# Designing a minibinder against an HD domain-containing protein

Our target is an HD domain-containing protein from Mariniradius.

Target sequence: MKEFLNIKKEVLSKLESDLPSSLKYHDMSHIMDVYDVCNQYIDRLKLPEQEACELRIGALMHDIGFTQGNSNHEEVGAKMAEEILRKHNVGQHCIESVQGLILATKIPQSPTNELQKILCDADLDYLGRDDYPEISSKLFEELKISNVIQTEEEWKNIQVRFLKAHQFHTDFAKKNREPKKQYWLRMIENS

Starting minibinder: MEELKLSKEFDIDGKRYHVTLIREGDDKTIIIKVKNIDDDSDFKDMDNPSDELVDELYLGIVFS

Here is the predicted structure of the unmutated complex.
């Protein structure tokens, strides 16, 4: 897609300018983490250029709805994606693909195609990584600021429930991320 | 006094839910209200949602 670099610049500029500072987890670092993981999948799977571009845009935009301060950020983000992509003369098929990617990240995740599975796994790749404690602590801080979670006991219990409920979707993550996710689950349960 | 009121909509297996999380006052009680909508804008409270459904929706709010 010829307009990718212009779209990327606009999206990152909006995120940097408009994401609330109270979002300690849903920040530029998270956006770039997900984007980088998606690039690893693109390279590993040799995705065709059009699909790779759609996945990259989906990764960059998946949390853009938080710039509107809305608890339905995936739906807001899908609408913003249509507006931005139409401004850059992106075709309707690609717009719908990117909207589907953004919507697929809503939990509980129910991806319906391979690109959606990749983005869903990239969004939660940290569950199966060594930096889980660092990244999860950012989410705990964000949830404390918003008063959704207040105590370490609440946080422990809901992490355990989420890790037990979560399932990776791609063959790569099932093989290469699930073992470390189970390690973290055991560590939290025994703490 | 009301310190938190969050609402989010979910689509699970073709059924739509409106979930409101409320944390109030000194009690710091979390109240989870679940409304089921199948085909219209009129939300109705679910009288007795299963523990499994409530848990799934709560995870969707926390880990969004």
């Amino acid at each position: 897609m010829k307009e990718f670099l212009n779209i990327k610049k606009e999206v990152l500029s909006k995120l940097e300018s408009d994401l609330p500072s109270s979002l300690k987890y849903h920040d530029m670092s998270h956006i770039m983490d997900v984007y980088d993981v998606c690039n690893q999948y693109i390279d590993r799977l040799k995705l065709p250029e059009q699909e790779a571009c759609e996945l990259r845009i989906g990764a960059l935009m998946h949390d853009i709805g938080f710039t509107q301060g809305n608890s339905n950020h995936e739906e807001v983000g899908a609408k913003m994606a249509e507006e931005i992509l139409r401004k850059h003369n992106v075709g309707q098929h690609c717009i719908e693909s990117v909207q589907g990617l953004i919507l697929a990240t809503k939990i509980p995740q129910s991806p319906t195609n391979e690109l959606q599975k990749i983005l869903c796994d990239a969004d939660l790749d940290y569950l199966g990584r060594d930096d889980y404690p660092e990244i999860s602590s950012k989410l705990f801080e964000e949830l404390k600021i918003s008063n959704v979670i207040q105590t370490e006991e609440e946080w422990k219990n809901i992490q355990v429930r989420f890790l037990k409920a979560h399932q990776f979707h791609t063959d790569f993550a099932k093989k290469n991320r699930e073992p470390k996710k189970q390690y973290w689950l055991r560590m939290i349960e025994n703490s | 006094m009301e310190e938190l009121k969050l609402s989010k909509e979910f689509d699970i297996d073709g059924k739509r839910y409106h979930v409101t999380l409320i944390r109030e006052g000194d009690d710091k009680t979390i109240i989870i209200k679940v409304k089921n909508i199948d085909d219209d804008s009129d939300f109705k409270d679910m009288d007795n949602p299963s523990d499994e459904l409530v848990d799934e929706l709560y995870l969707g709010i926390v880990f969004s």

Nothing here is measured: every structure and every effect on binding is a model's prediction.

## The binder's strands and helix

We begin on the binder's second strand, with Arg23 to Gln. Our calculations indicate that this mutation disfavors complex formation. Arg23 hydrogen-bonds to the target's Gln150 and to the backbone of Asn147 and Val148, and it forms a salt bridge with Glu154. Glutamine is shorter and uncharged, so it probably cannot sustain that network, although the variant gives no reliable pose to inspect. The starting design remains our baseline.

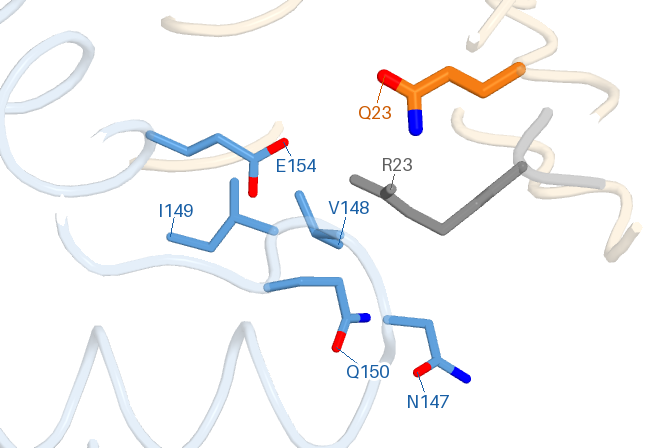
Arg23 to Gln beside target residues Asn147, Val148, Gln150 and Glu154, with the old side chain gray, the new one orange and the target blue. Here and below, any dashes link polar atoms that lie close in one sampled model; the text counts only contacts that most of the models share.

On the binder's helix, Tyr58 to Asn is a setback in predicted binding. The tyrosine ring lies against the target's Ile158, a greasy surface that a small polar amide would presumably cover poorly. Again, the model cannot place the variant with confidence.

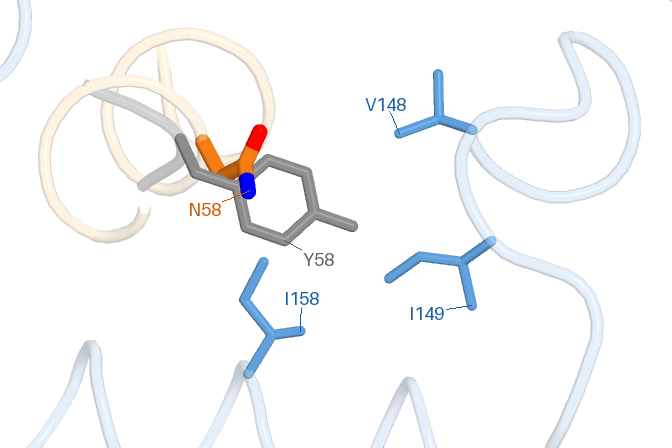
Tyr58 to Asn, with the target's Val148, Ile149 and Ile158.

Suppose the binder acquires Glu9 to Met, Leu21 to Asp and Asp55 to Glu: the complex is expected to be far less stable. In the baseline, Glu9 makes backbone hydrogen bonds with the target's Asn72 and Lys106, Leu21 rests on Val148, and Asp55 pairs with Arg161. Putting a charge against that valine may be costly, but with three mutations and no dependable pose, we cannot assign blame.

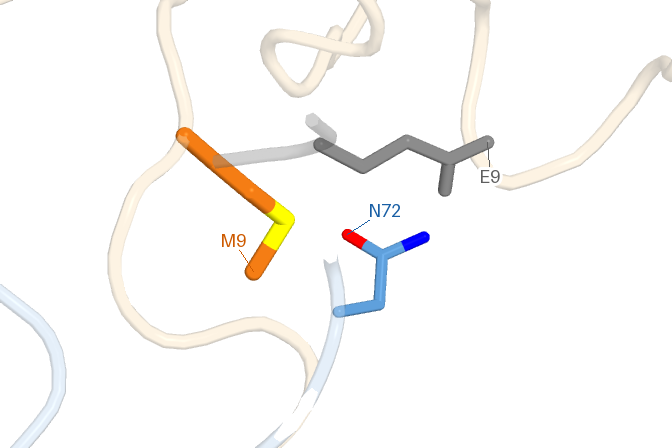
Glu9 to Met near the target's Asn72, with the variant laid onto the earlier pose.

The next step combines Ile12 to Trp, Leu59 to Gly and Gly60 to Tyr. Predicted affinity falls sharply. Originally, Ile12 meets the target's Pro108, Leu59 nestles among Ile158, Arg161 and Phe162, and Gly60 grazes Ile107. The new arrangement is uncertain, but removing the leucine could leave a hollow, while the added rings could crowd their neighbors.

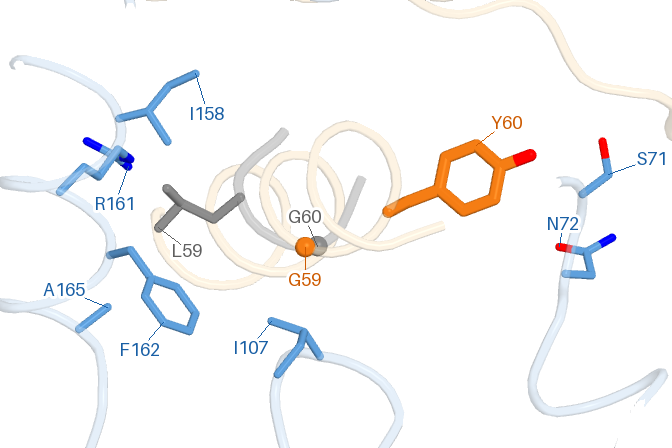
Leu59 to Gly and Gly60 to Tyr, with target residues including Ile107, Ile158, Arg161 and Phe162.

Now we build Glu9 to Leu from the baseline, and the model rates it the weaker binder. Glu9, on the first strand, sits near the target's Glu75, so removing its charge might seem helpful. Its hydrogen bonds use the backbone, which leucine also has. Those contacts do not explain the loss, and no trustworthy new pose emerges.

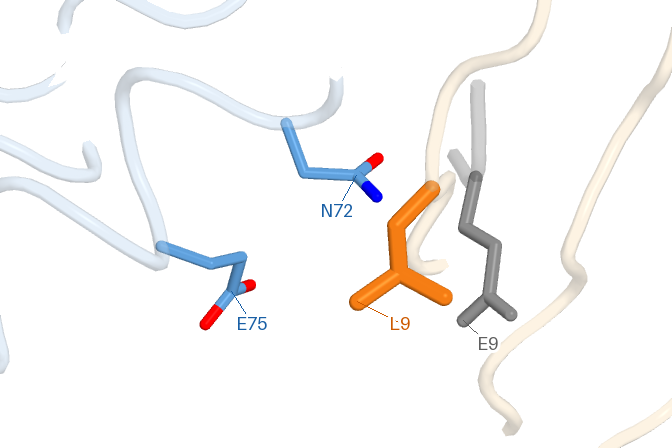
Glu9 to Leu beside the target's Asn72 and Glu75.

Taken together, Arg23 to His, Lys28 to Arg and Gly60 to Val strongly disfavor the complex in our calculations. Beforehand, Lys28 leans on the target's Gln150 and Gly60 just reaches Ile107. The variant has no clear placement. Losing the Arg23 network is a plausible cause, given our first step, though the other mutations may contribute.

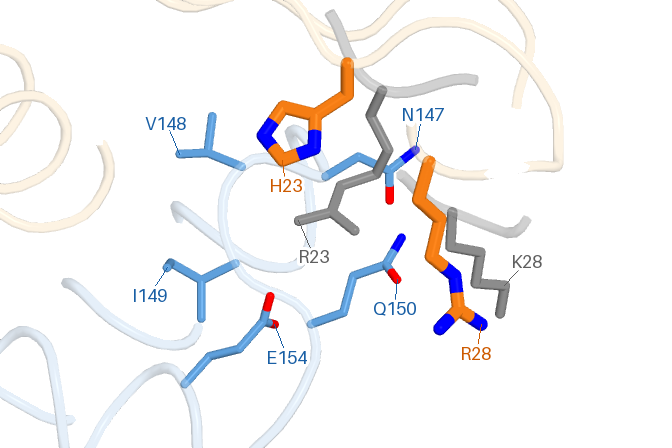
Arg23 to His and Lys28 to Arg, laid onto the earlier pose, near the target's Asn147 through Gln150 and Glu154.

Ile12 to Asp, on its own, is a large step backward in predicted binding. This first-strand isoleucine sits against the nonpolar ring of the target's Pro108. We get no convincing pose with aspartate, but can infer that a charge, which prefers water, suits this spot poorly.

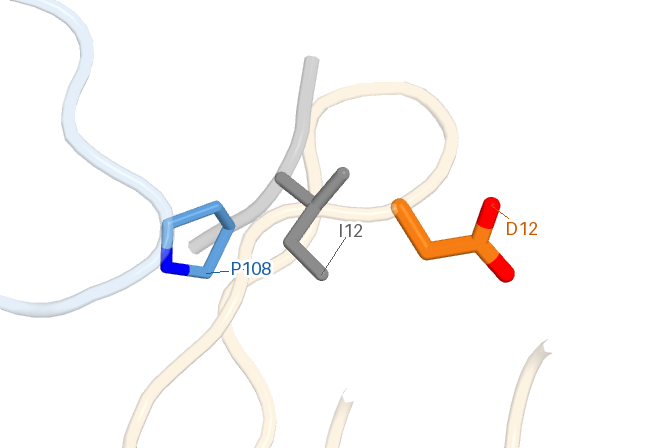
Ile12 to Asp by the target's Pro108, with the variant laid onto the earlier pose.

## Around the target's Gln150, Ile158 and Arg161

If the binder takes on Asp27 to Ser, Asn36 to Lys and Asp55 to Glu, the complex is predicted to be more stable. On the third strand, Ser27 now brushes the target's Gln150, while position 36 still makes no lasting contact. On the helix, the longer Glu55 keeps the salt bridge to the target's Arg161. Elsewhere, the binder's Met1 and Tyr58 gain contacts with Asn147 and Arg161 respectively, and Arg23 loses its hydrogen bond to Gln150. No single mutation can claim the credit, and all three enter our new baseline.

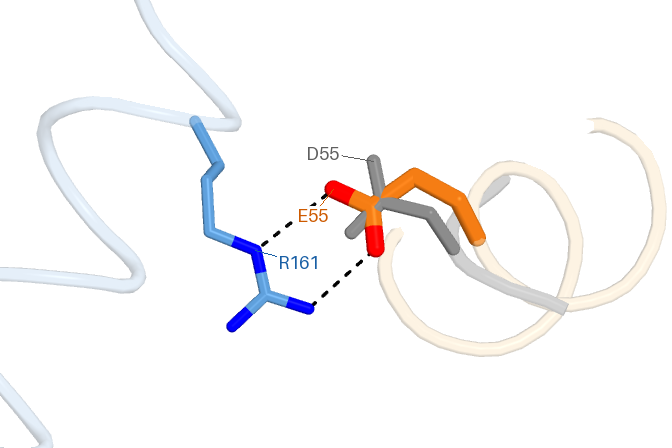
Asp55 to Glu beside the target's Arg161.

With Val19 to Ala, computed affinity is roughly maintained. Neither side chain at this second-strand position steadily touches the target, which may explain the tolerance, despite some shifting contacts elsewhere. We keep valine.

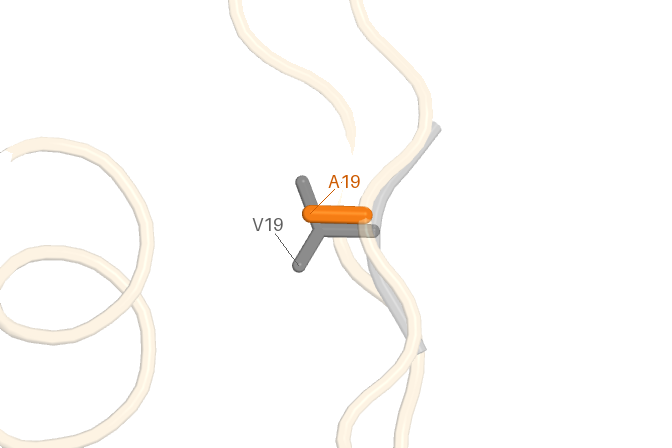
Val19 to Ala, with no target residue near enough to draw.

Next we build Phe10 to Trp, Ser27 to Glu and Val62 to Tyr from the baseline. This is predicted to be a much weaker binder. Phe10 had rested on the target's Pro108, Ser27 had skimmed Gln150, and Val62 had fitted against Leu143 and Ile158. Every replacement is larger, so crowding is a reasonable guess, but we have no reliable pose to confirm it.

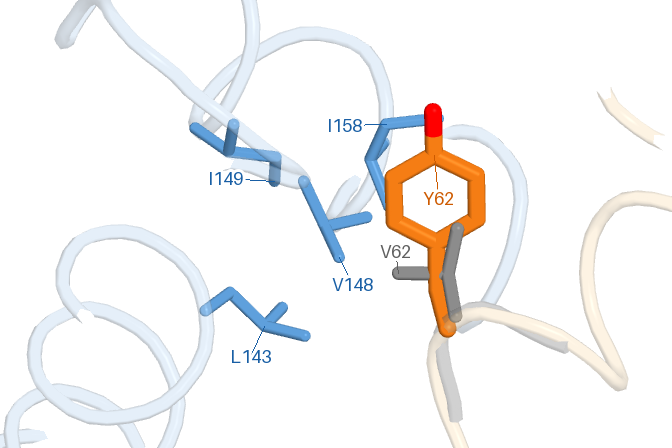
Val62 to Tyr among the target's Leu143, Val148, Ile149 and Ile158.

Our calculations indicate that Lys28 to Leu favors complex formation. In the baseline, this third-strand lysine only grazes the target's Glu154, and leucine makes no steady contact at all. Elsewhere, the binder's Arg16 gains a salt bridge to Glu75, its Asp11 comes near that same target acid, Arg23 recovers its bond to Gln150, and Met1 leaves Asn147. The benefit may therefore be indirect, perhaps through how the strands settle. Leu28 joins the baseline.

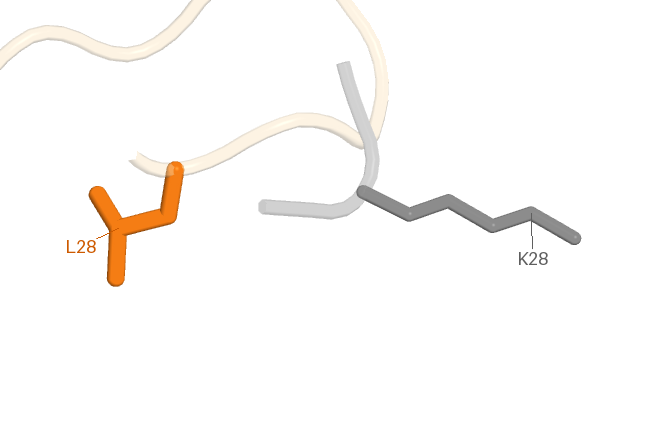
Lys28 to Leu, with the old binder laid onto the new pose and no target residue close enough to show.

## Facing the target's Glu75 and the Asn147 loop

Asp11 to Asn is neither a clear gain nor a clear loss in predicted binding. It removes a negative charge near the target's Glu75, and the asparagine finds no steady partner. That repulsion apparently costs little, and the baseline stands.

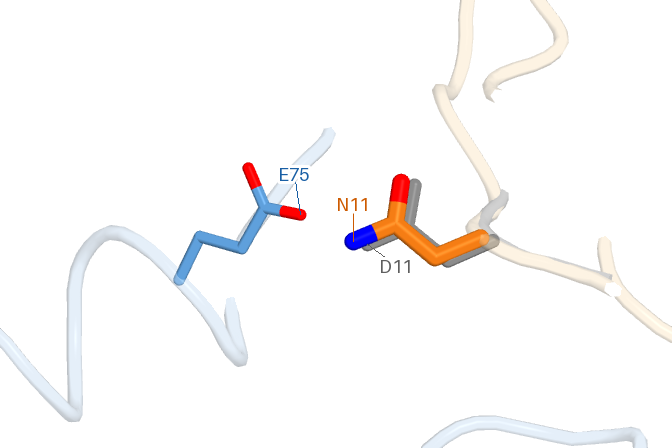
Asp11 to Asn near the target's Glu75.

Give the first strand Glu3 to Asp, Leu4 to Gln and Phe10 to Thr, and the modelled complex becomes less stable. The shorter Asp3 loses hydrogen bonds to the target's Asn147 and Gln150. Gln4 still touches Asn147 but trades nonpolar Val148 for Ser146, while position 10 remains marginal. The binder's Arg16 also loses its salt bridge. New contacts from binder residues 6 through 8 seem not to compensate.

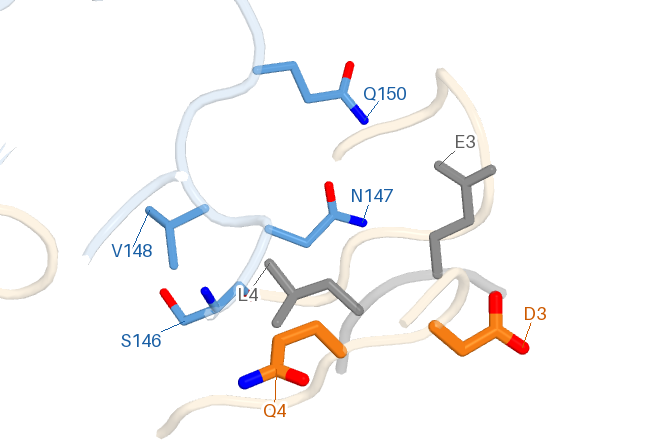
Leu4 to Gln and Glu3 to Asp, with the target's Ser146, Asn147, Val148 and Gln150.

With Arg23 to Thr, predicted affinity drops steeply. Threonine still touches the target's Asn147, but arginine's hydrogen bonds and its salt bridge to Glu154 are gone. The binder's Leu4 also comes away from Asn147 and Val148. This suggests that the long, charged side chain both grips the loop and helps hold nearby binder residues against it.

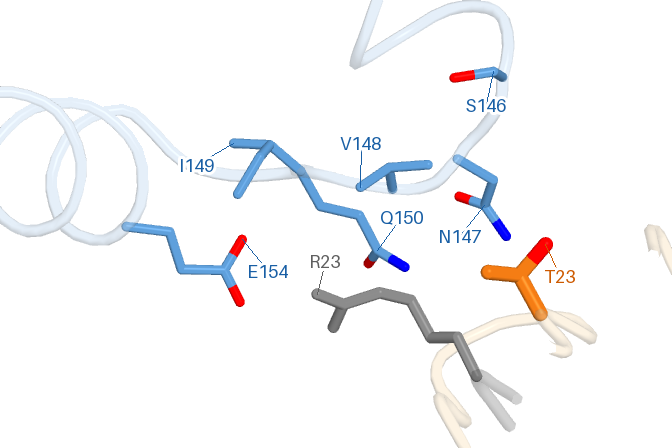
Arg23 to Thr beside the target's Ser146 through Gln150 and Glu154.

From the baseline we now build Leu4 to Asn, Arg23 to Tyr and Phe63 to Val, and the model makes it a far weaker binder. Asn4 swaps leucine's packing for a hydrogen bond to the target's Ser146 backbone. Tyr23 lies on Val148 without arginine's polar network. On the helix, Phe63 had reached the target's Leu139, Trp155, Ile158 and Phe162, whereas valine reaches only Phe162. Any of these losses could contribute.

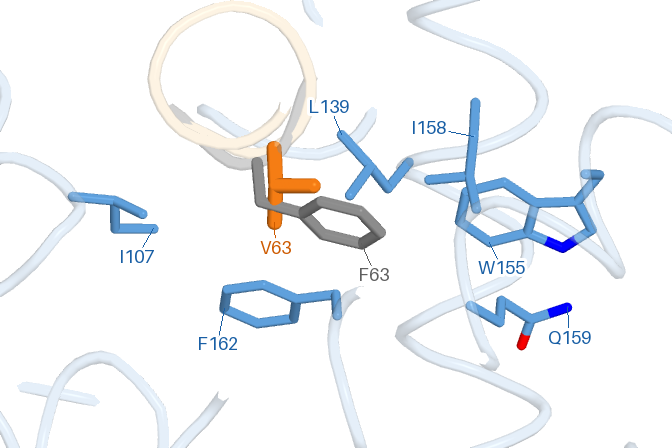
Phe63 to Val among target residues including Leu139, Trp155, Ile158 and Phe162.

Together, Leu4 to Met, Lys8 to Arg and Glu56 to Ala are about neutral toward complex formation in our calculations. Met4 preserves the contacts with the target's Asn147 and Val148. Arg8 keeps the salt bridge to Glu74 and adds a hydrogen bond to His73, but brings its charge close to Lys106. Ala56 largely withdraws from Pro108 as the binder's Phe10 settles against it. These changes may be small or may cancel, and we keep the baseline.

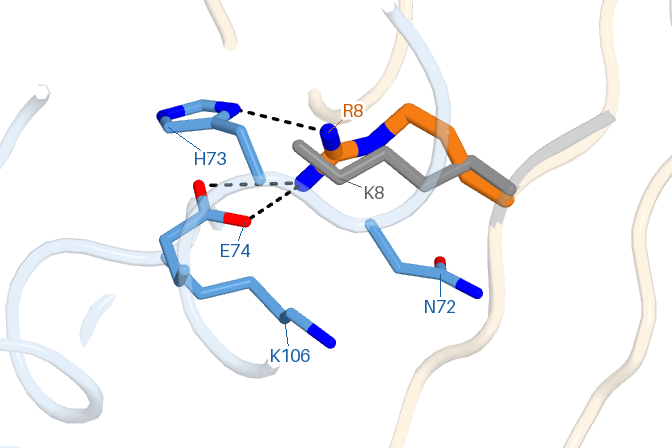
Lys8 to Arg, with the target's Asn72, His73, Glu74 and Lys106.

## The whole interface

The best design carries Asp27 to Ser, Lys28 to Leu, Asn36 to Lys and Asp55 to Glu. It is predicted to bind far better than the start, with a confidently modelled interface.

Final sequence: MEELKLSKEFDIDGKRYHVTLIREGDSLTIIIKVKKIDDDSDFKDMDNPSDELVEELYLGIVFS

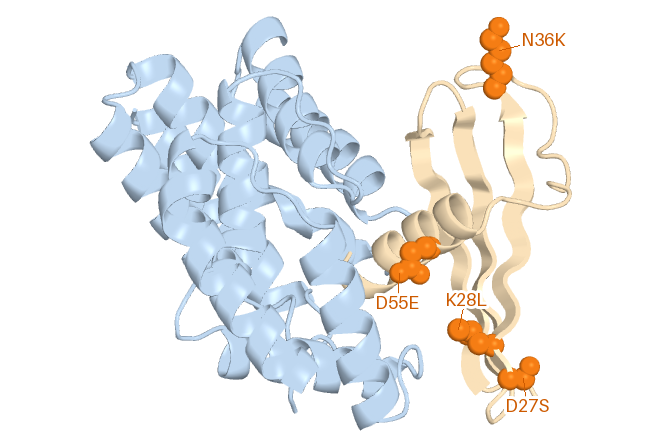
The final complex, with the target pale blue, the binder pale orange and side chains that differ from the start as orange spheres.

So what does this target want? The predictions favor arginine at binder position 23, reaching the target's Asn147 loop and Glu154. They favor a nonpolar residue such as Ile12 against the target's Pro108, and a ring such as Tyr58 against Ile158. They also prefer glutamate to leucine at position 9, for unclear reasons. Single mutations support each of these preferences.

The binder's Leu59, Val62 and Phe63 cover the hydrophobic patch around the target's Ile158, while its Glu3 and a nonpolar residue at position 4 hold the loop. A positive residue at position 8 and an acid at 55 complement the target's Glu74 and Arg161. Here the evidence comes from contacts and combined mutations, so it is less certain.

The predictions argue against shortening Arg23 or putting polar groups on the nonpolar contacts and, more tentatively, against adding bulk at positions 60 and 62. They favor preserving that core and exploring its margins, where a residue such as Leu28 can help without steadily touching the target.